The target is a DUF2442 domain-containing protein from the Bacteroidota/Chlorobiota group: MYKKLQHSIHKITSVKVVGPYQLDIRFSDNERKLIDFRPVLSREMYAPLRDVTFFNQVTLDKEVHTIVWPNGADFEPTLLYNWEEYKEELIQRARE

Our starting binder is this nanobody, numbered sequentially along its chain: QVQLQESGGGLVQAGGSLRLSCAASGSISSINTMGWYRQAPGKEREFVAGITSRGSTYYADSVKGRFTISRDNAKNTVYLQMNSLKPEDTAVYYCAVQDDPLFRSAELLEEDVDYWGQGTQVTVSS

Co-folded model of the target and the binder:
């Protein structure tokens, strides 16, 4: 299902940590998304991000217009832009 | 299915250089992380370096400054340039791929690897 996600045309222009595992993300079309990552981080692939101190080190990569963590981790911007559409699937995957 | 073809291993004297290659074929997406693990005799397999399809890199502390990871996305091929080789770099080097279009990390965790290569021997003599 998530493999149907097309390459992102959505550019992230800012990111702000607004709570534990919570990001305020702005896109180039002026959309804002407040995202709580906590429900989806239980899979092993997200393990470094479960450390909230590490999670809060997220930055904007202005060259690529994505958010990135110090270990080179990133989420696809189209996923973040459409978070509400995909979050139930991600939560289900996290519980499996 | 994804097939990984490694090449470039061999015997080299300390201080020398080798370049490893790993080509991925089959049903690999254009969005992935490729990298290298190594295992010396009697030791646990350890992360060496990783590179995402966006070009982010991450290196084990033991190889920083000596090894350079790069990739050719058109060929789905990852390269490891190994300079200033030491006897302690002697190991079987394994190509590793995580094929996940939603989330990528250059620090490729062993449990996140979807595909492993067969390994190529690197031997560094003193």
């Amino acid at each position: 299902m998530y493999k149907k996600l097309q390459h992102s045309i959505h550019k992230i222009t800012s990111v702000k940590v607004v709570g534990p595992y919570q990001l305020d993300i702005r896109f180039s079309d002026n959309e804002r998304k407040l995202i709580d990552f906590r429900p989806v981080l239980s899979r092993e692939m997200y393990a470094p991000l479960r450390d909230v101190t590490f999670f809060n080190q997220v930055t904007l990569d202005k060259e690529v217009h994505t958010i990135v963590w110090p270990n080179g981790a990133d989420f696809e911007p189209t996923l973040l832009y459409n978070w509400e559409e995909y979050k139930e699937e991600l939560i289900q995957r996290a519980r499996e | 299915q994804v097939q990984l073809q490694e090449s470039g291993g061999g015997l080299v004297q300390a201080g020398g250089s080798l370049r490893l290659s790993c080509a991925a074929s089959g049903s690999i997406s254009s969005i992935n992380t490729m990298g290298w693990y190594r295992q010396a005799p009697g030791k646990e397999r350890e992360f060496v370096a990783g590179i995402t399809s966006r070009g982010s890199t991450y290196y084990a502390d033991s190889v920083k400054g000596r090894f350079t990871i790069s990739r050719d996305n058109a060929k789905n091929t990852v390269y490891l340039q190994m300079n200033s080789l030491k006897p302690e770099d002697t190991a079987v080097y394994y190509c590793a791929v995580q094929d996940d279009p939603l989330f990528r990390s250059a620090e490729l965790l062993e449990e996140d690897v979807d595909y492993w290569g067969q390994g190529t021997q690197v031997t560094v003599s003193s």

Every structure and every effect on binding here is computed rather than measured.

We begin with R54->K/A106->Q. The binder's R54, in CDR2, forms salt bridges with target D74 and E76, while A106, in CDR3, lies against target G72 and pairs backbones with N71. All told, this mutant is predicted to bind far more weakly. It has no reliable pose, so contacts cannot tell us which swap is responsible.

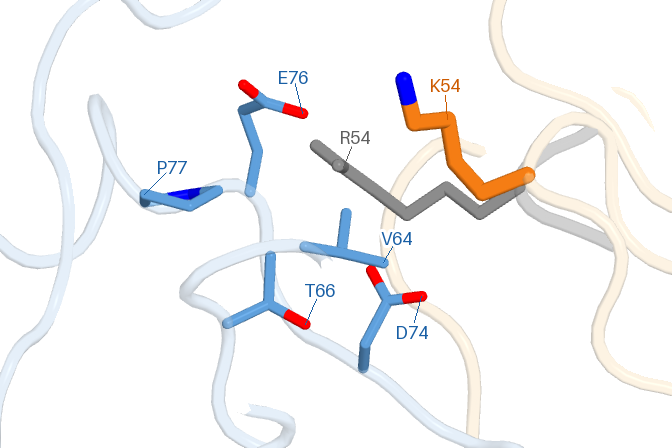
R54->K laid onto the earlier pose, with the old side chain gray, the new one orange, and target residues including T66, D74 and E76 blue. The close-ups each come from a single predicted structure, whose polar contacts are dashed; a bond that most other predictions lack is treated as absent in the text.

Next, A106->N changes just that alanine beside target N71 and G72. Taken on its own, the swap appears to strongly disfavor predicted binding. Again the pose is uncertain. With the backbones so close, there may be little room for more than a methyl group.

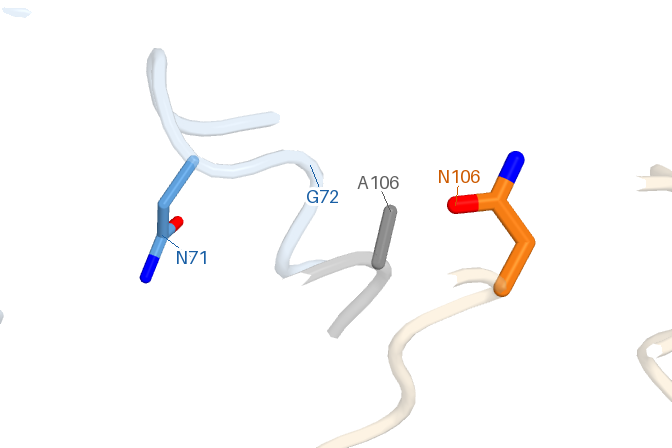
A106->N beside target N71 and G72.

D100->Y/D112->E replaces two aspartates that touch target M45. Introduce the pair and what you get is a decline in predicted binding. Both side chains grow, but without a trustworthy pose the cause stays open.

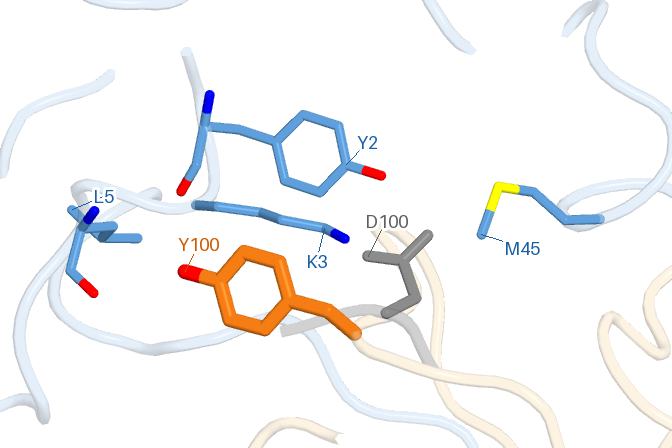
D100->Y laid onto the earlier pose, near target Y2, K3, L5 and M45.

Now consider L102->Y/L109->I. L102 rests against target Y2, L5 and L79, and L109 grazes target E44 and P48. The modeled complex suggests much tighter binding, and this becomes the baseline, the design we build on. Y102 keeps the leucine's contacts, reaches target Y86, E89, L90 and R93, and hydrogen-bonds to E89 and the K3 backbone. I109 only brushes target E44. Tyrosine is thus the likelier contributor, seemingly filling a hydrophobic pocket with polar partners for its hydroxyl, though this mutant doesn't isolate it.

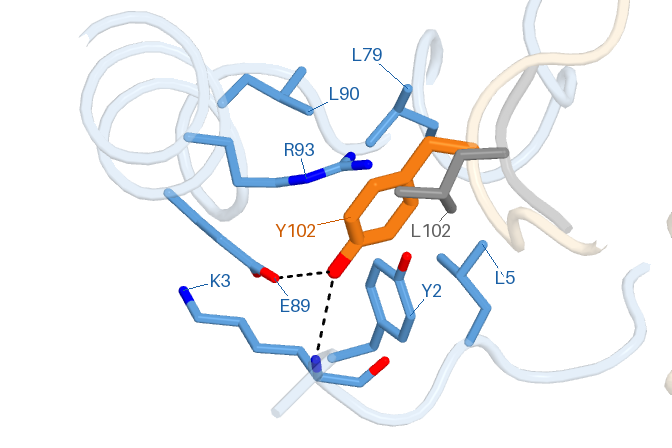
L102->Y among target Y2, K3, L5, L79, E89, L90 and R93.

In D100->N/E107->Q, two acids become amides. D100 currently hydrogen-bonds to target Y2, touches M45 and forms a salt bridge with R93; E107 hydrogen-bonds to target N71. All told, the mutant is predicted to bind more strongly, and we keep both swaps. The bonds to target Y2 and N71 survive, the R93 bridge goes, and binder R54 regains a bridge to target D74. Shedding negative charge may suit a site rich in acidic residues.

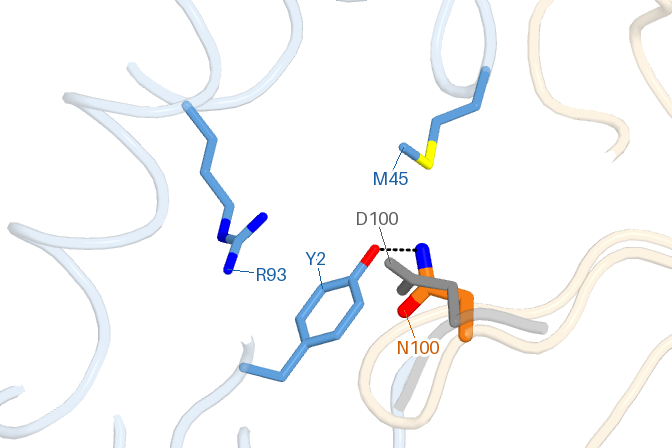
D100->N near target Y2, M45 and R93.

Then comes R104->H/D112->W. R104 forms salt bridges with target D74 and E76, and D112 hydrogen-bonds to the backbone of target M45. Taken as a pair, the swaps appear to disfavor binding in the model. H104 still hydrogen-bonds to target D74 but loses the bridges, while W112 meets target E44, M45 and R95. The added surface probably cannot repay the lost charge pairing.

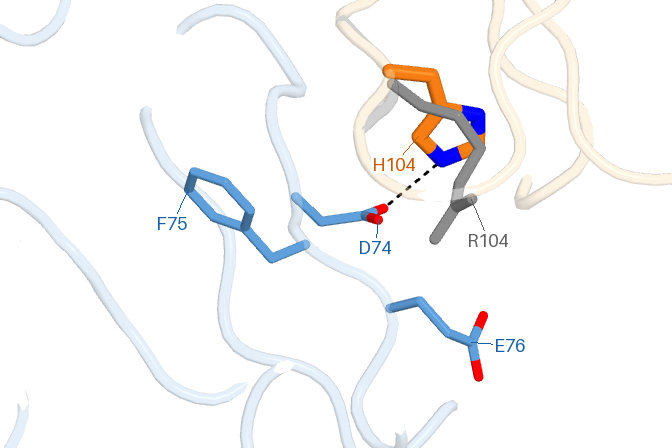
R104->H beside target D74, F75 and E76.

N100->D/F103->Y restores the acid next to target Y2 and adds a hydroxyl to a ring nestled among target M45, Y46, A73, D74 and F75. Make these swaps and predicted binding declines. Contacts hardly change, so they explain little. The returning charge or a poorly accommodated hydroxyl could be the cost.

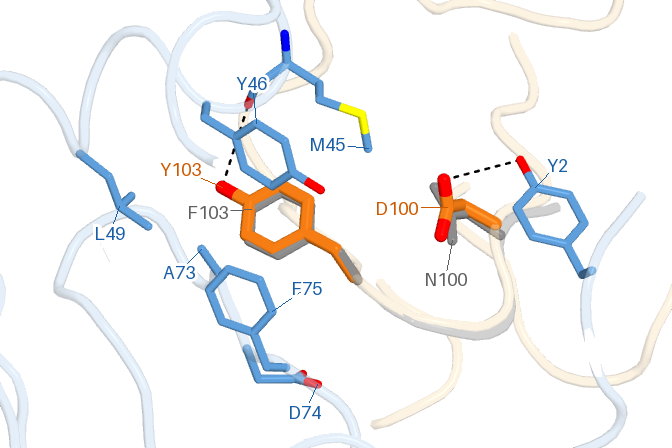
N100->D/F103->Y with target Y2, M45, Y46, L49 and F75.

Y102->E/F103->M replaces neighboring aromatics, one against target L5, L79 and Y86, the other against target Y46 and F75. The modeling suggests far looser binding than the baseline's, and no dependable pose emerges. A carboxylate plausibly suits the hydrophobic pocket poorly, and methionine lacks a ring's flat face.

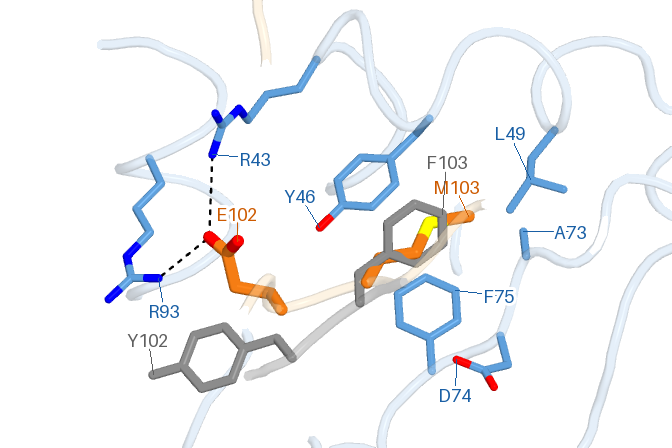
Y102->E/F103->M with target Y46, L49, F75 and R93.

Take Y58->N/Y102->F. Y58, in CDR2, leans on target N71, and Y102 hydrogen-bonds to target K3 and E89. All told, this mutant is expected to bind far more weakly. N58 makes no lasting contact, F102 stays in the pocket without those bonds, and binder A106 loses its backbone pairing with target N71 and G72. Either the missing ring at 58 or the missing hydroxyl at 102 could matter.

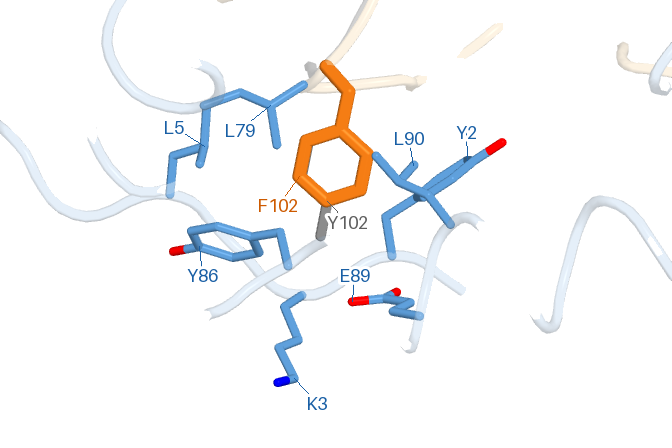
Y102->F among target K3, L5, L79, Y86 and E89.

Y58->W/F103->L enlarges the ring on target N71 and removes the one by target Y46 and F75. Taken together, the swaps appear to weigh heavily against predicted binding. The pose is too uncertain to read. Both replacements are hydrophobic, so shape may be the problem.

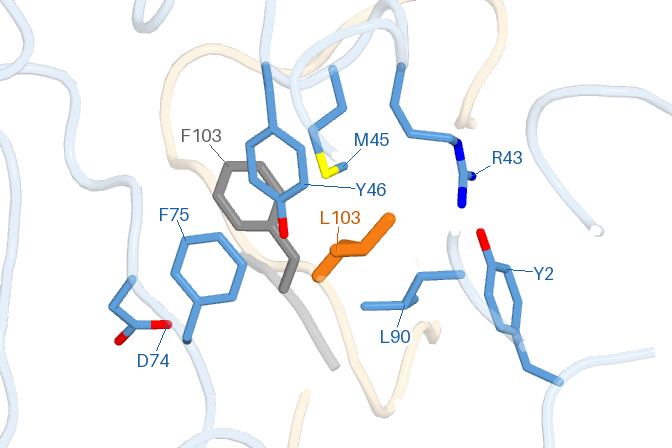
F103->L with target M45, Y46, D74 and F75.

D112->S shortens a residue that touches target M45 and hydrogen-bonds to its backbone. Introduce it and what you get is an improvement in predicted binding, so serine joins the baseline. That hydrogen bond disappears, but S112 still touches M45, and binder N100, I109 and E111 gain contact with target M45, P48 and E44, respectively. A small, neutral residue may let the loop settle closer to the target's acidic E44.

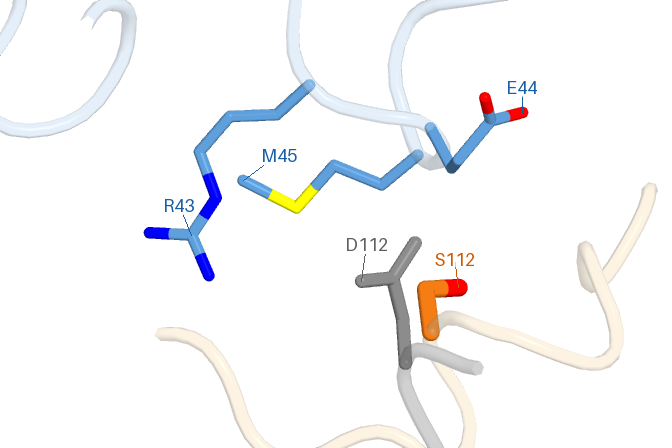
D112->S near target R43, E44 and M45.

With R54->Y/N100->M, we change the arginine bridging target D74 and E76 and the asparagine bonded to target Y2. The modeling suggests a much looser hold on the target, with no well-defined pose. Losing those polar interactions is a reasonable guess at why.

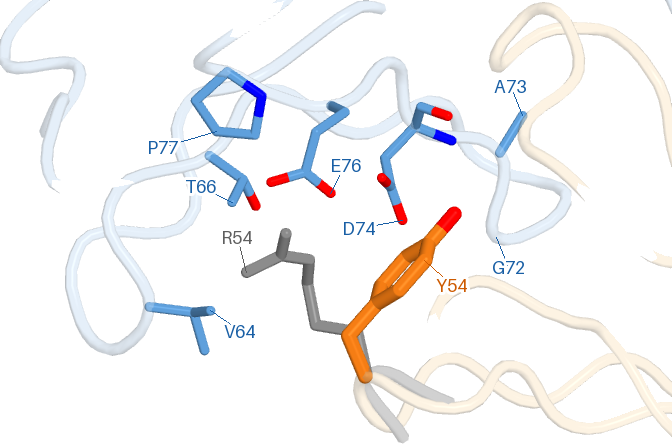
R54->Y laid onto the earlier pose, near target V64, T66, D74 and E76.

In S105->V/E111->R, the serine hydrogen-bonds to target N71 and touches A73, while the glutamate sits near the like-charged target E44. All told, the mutant is predicted to bind more weakly. V105 and R111 still touch A73 and E44, but the side-chain bonds from binder 105 and Q107 to target N71 vanish. R111 gains no salt bridge that might compensate.

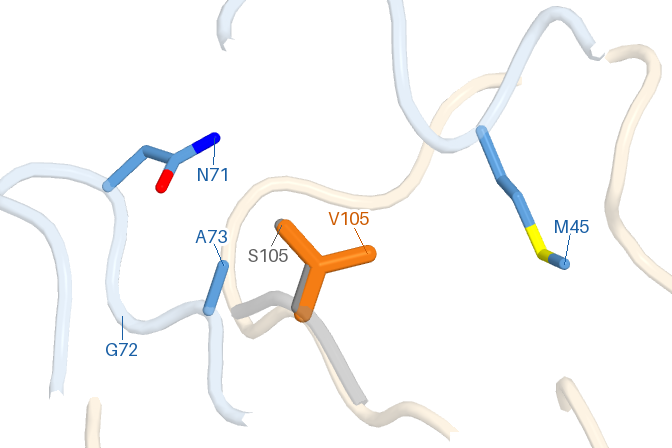
S105->V beside target M45, N71, G72 and A73.

R54->K/S105->V revisits that serine by target N71, along with the arginine paired with target D74 and E76. Taken as a whole, it appears roughly neutral for predicted binding, and the baseline stays. Yet K54 only skims target V64 and D74, and hydrogen bonds to N71 are lost. The contacts don't explain this tolerance, but it hints that A106->Q and E111->R were the costlier partners earlier.

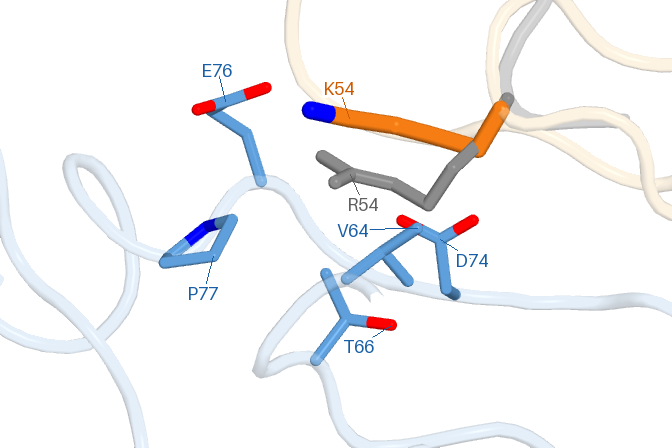
R54->K near target V64, T66, D74 and E76.

Now Y58->Q/I109->L, where Y58 rests on target N71 and I109 on target E44, M45 and P48. Introduce these and you get a steep decline in predicted binding. Q58 still touches target N71 and adds a hydrogen bond to the P70 backbone, but L109 loses target E44, and binder A106 loses its backbone bond to N71. Perhaps the tyrosine ring steadies that pairing, though the leucine may contribute too.

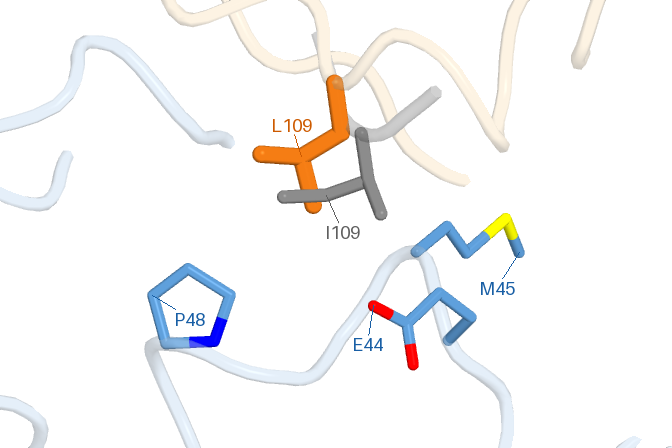
I109->L against target E44, M45 and P48.

Y102->F/S105->G removes two hydroxyls, one bonded to target K3 and E89, the other to target N71. The modeled complex suggests that binding loosens greatly. Those bonds go, G105 scarcely reaches target G72 and A73, and binder N100 and F103 lose target Y2 and L49, respectively. The hydroxyls may help seat the whole loop.

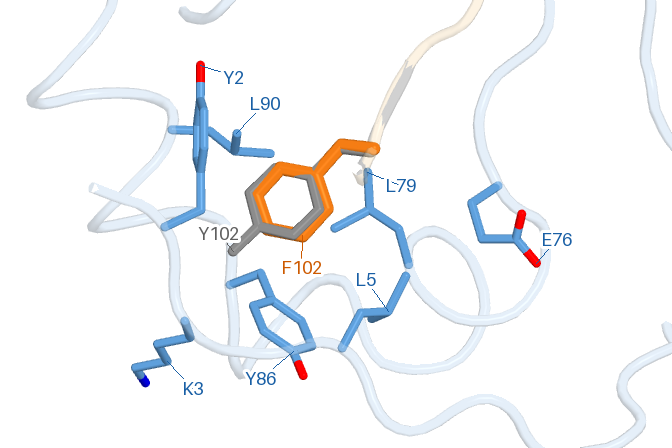
Y102->F among target Y2, K3, L5, L79 and Y86.

F103->Y/S105->E alters the ring beside target L49 and F75 and the serine bonded to target N71. All told, this mutant is computed to bind far more weakly. Y103 loses target L49, D74 and F75, and E105 lies against target G72 and A73 without bonding to N71. Added bulk and polarity probably fit badly here, with target D74 close enough to discourage another acid.

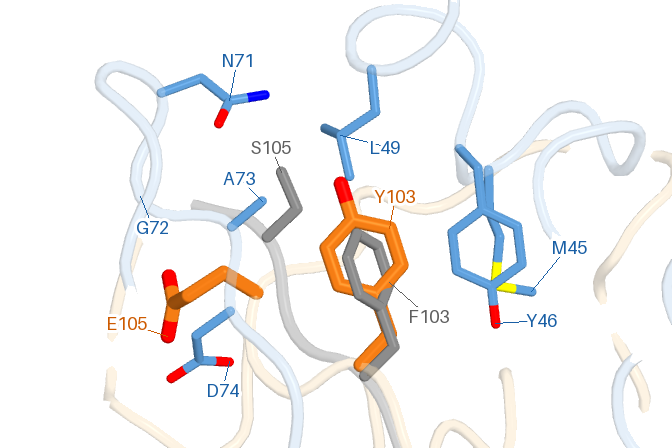
F103->Y/S105->E with target Y46, L49, N71, A73 and D74.

Y102->L/F103->L puts leucines where the rings meet target L79 and Y86 on one side, and Y46 and F75 on the other. Taken jointly, the swaps appear to sharply disfavor predicted binding. No credible pose is available, but leucines may simply underfill these pockets.

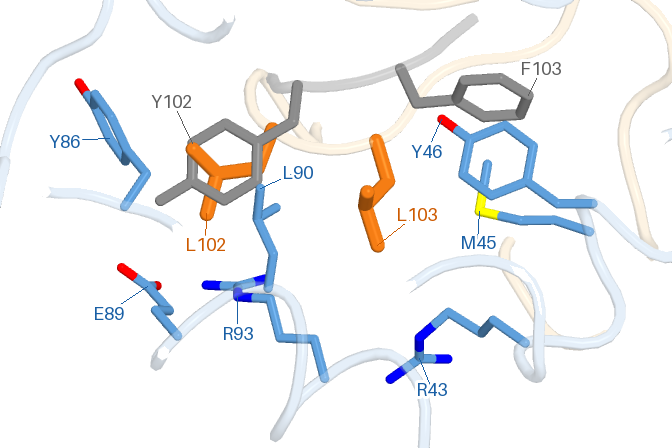
Y102->L/F103->L with target M45, Y46, Y86, E89 and L90.

The best design overall is therefore D100->N/L102->Y/E107->Q/L109->I/D112->S. Its interface is modeled with confidence, and it is predicted to bind far better than the start.

Here is its sequence: QVQLQESGGGLVQAGGSLRLSCAASGSISSINTMGWYRQAPGKEREFVAGITSRGSTYYADSVKGRFTISRDNAKNTVYLQMNSLKPEDTAVYYCAVQDNPYFRSAQLIEESVDYWGQGTQVTVSS

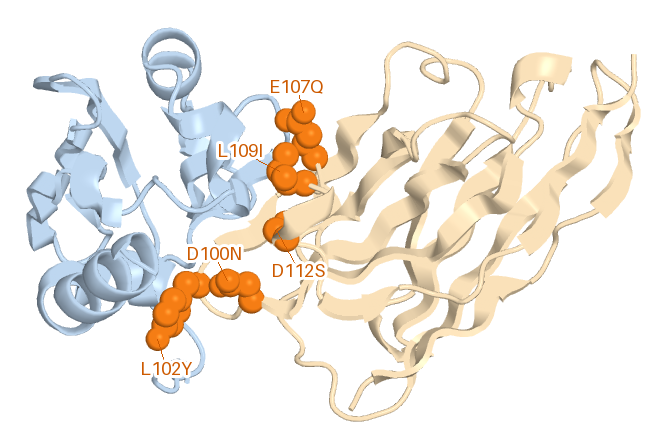
The final complex, with the target pale blue, the binder pale orange, and side chains that differ from the start as orange spheres.

So what does this target want? The predictions favor a CDR3 anchored by two aromatics: tyrosine at 102, filling a hydrophobic pocket while bonding to target K3 and E89, and phenylalanine at 103, against target M45, Y46, L49 and F75. The loop then follows the target's backbone from D74 to N71, with arginine at 104 for the acids, serine at 105, and a small alanine at 106.

Around that core, the predictions prefer neutral amides at 100 and 107, judged as a pair, and serine at 112. Isoleucine fits at 109, though it is never tested alone. In CDR2, they favor tyrosine at 58 against target N71 and a positive residue at 54, where lysine is tolerated in one combination.

They argue against enlarging 106. With the caution that paired swaps share the blame, they also discourage replacing the aromatics at 58, 102 or 103, even with close relatives, giving up the charge at 54 or 104, and adding acids to face this already acidic surface.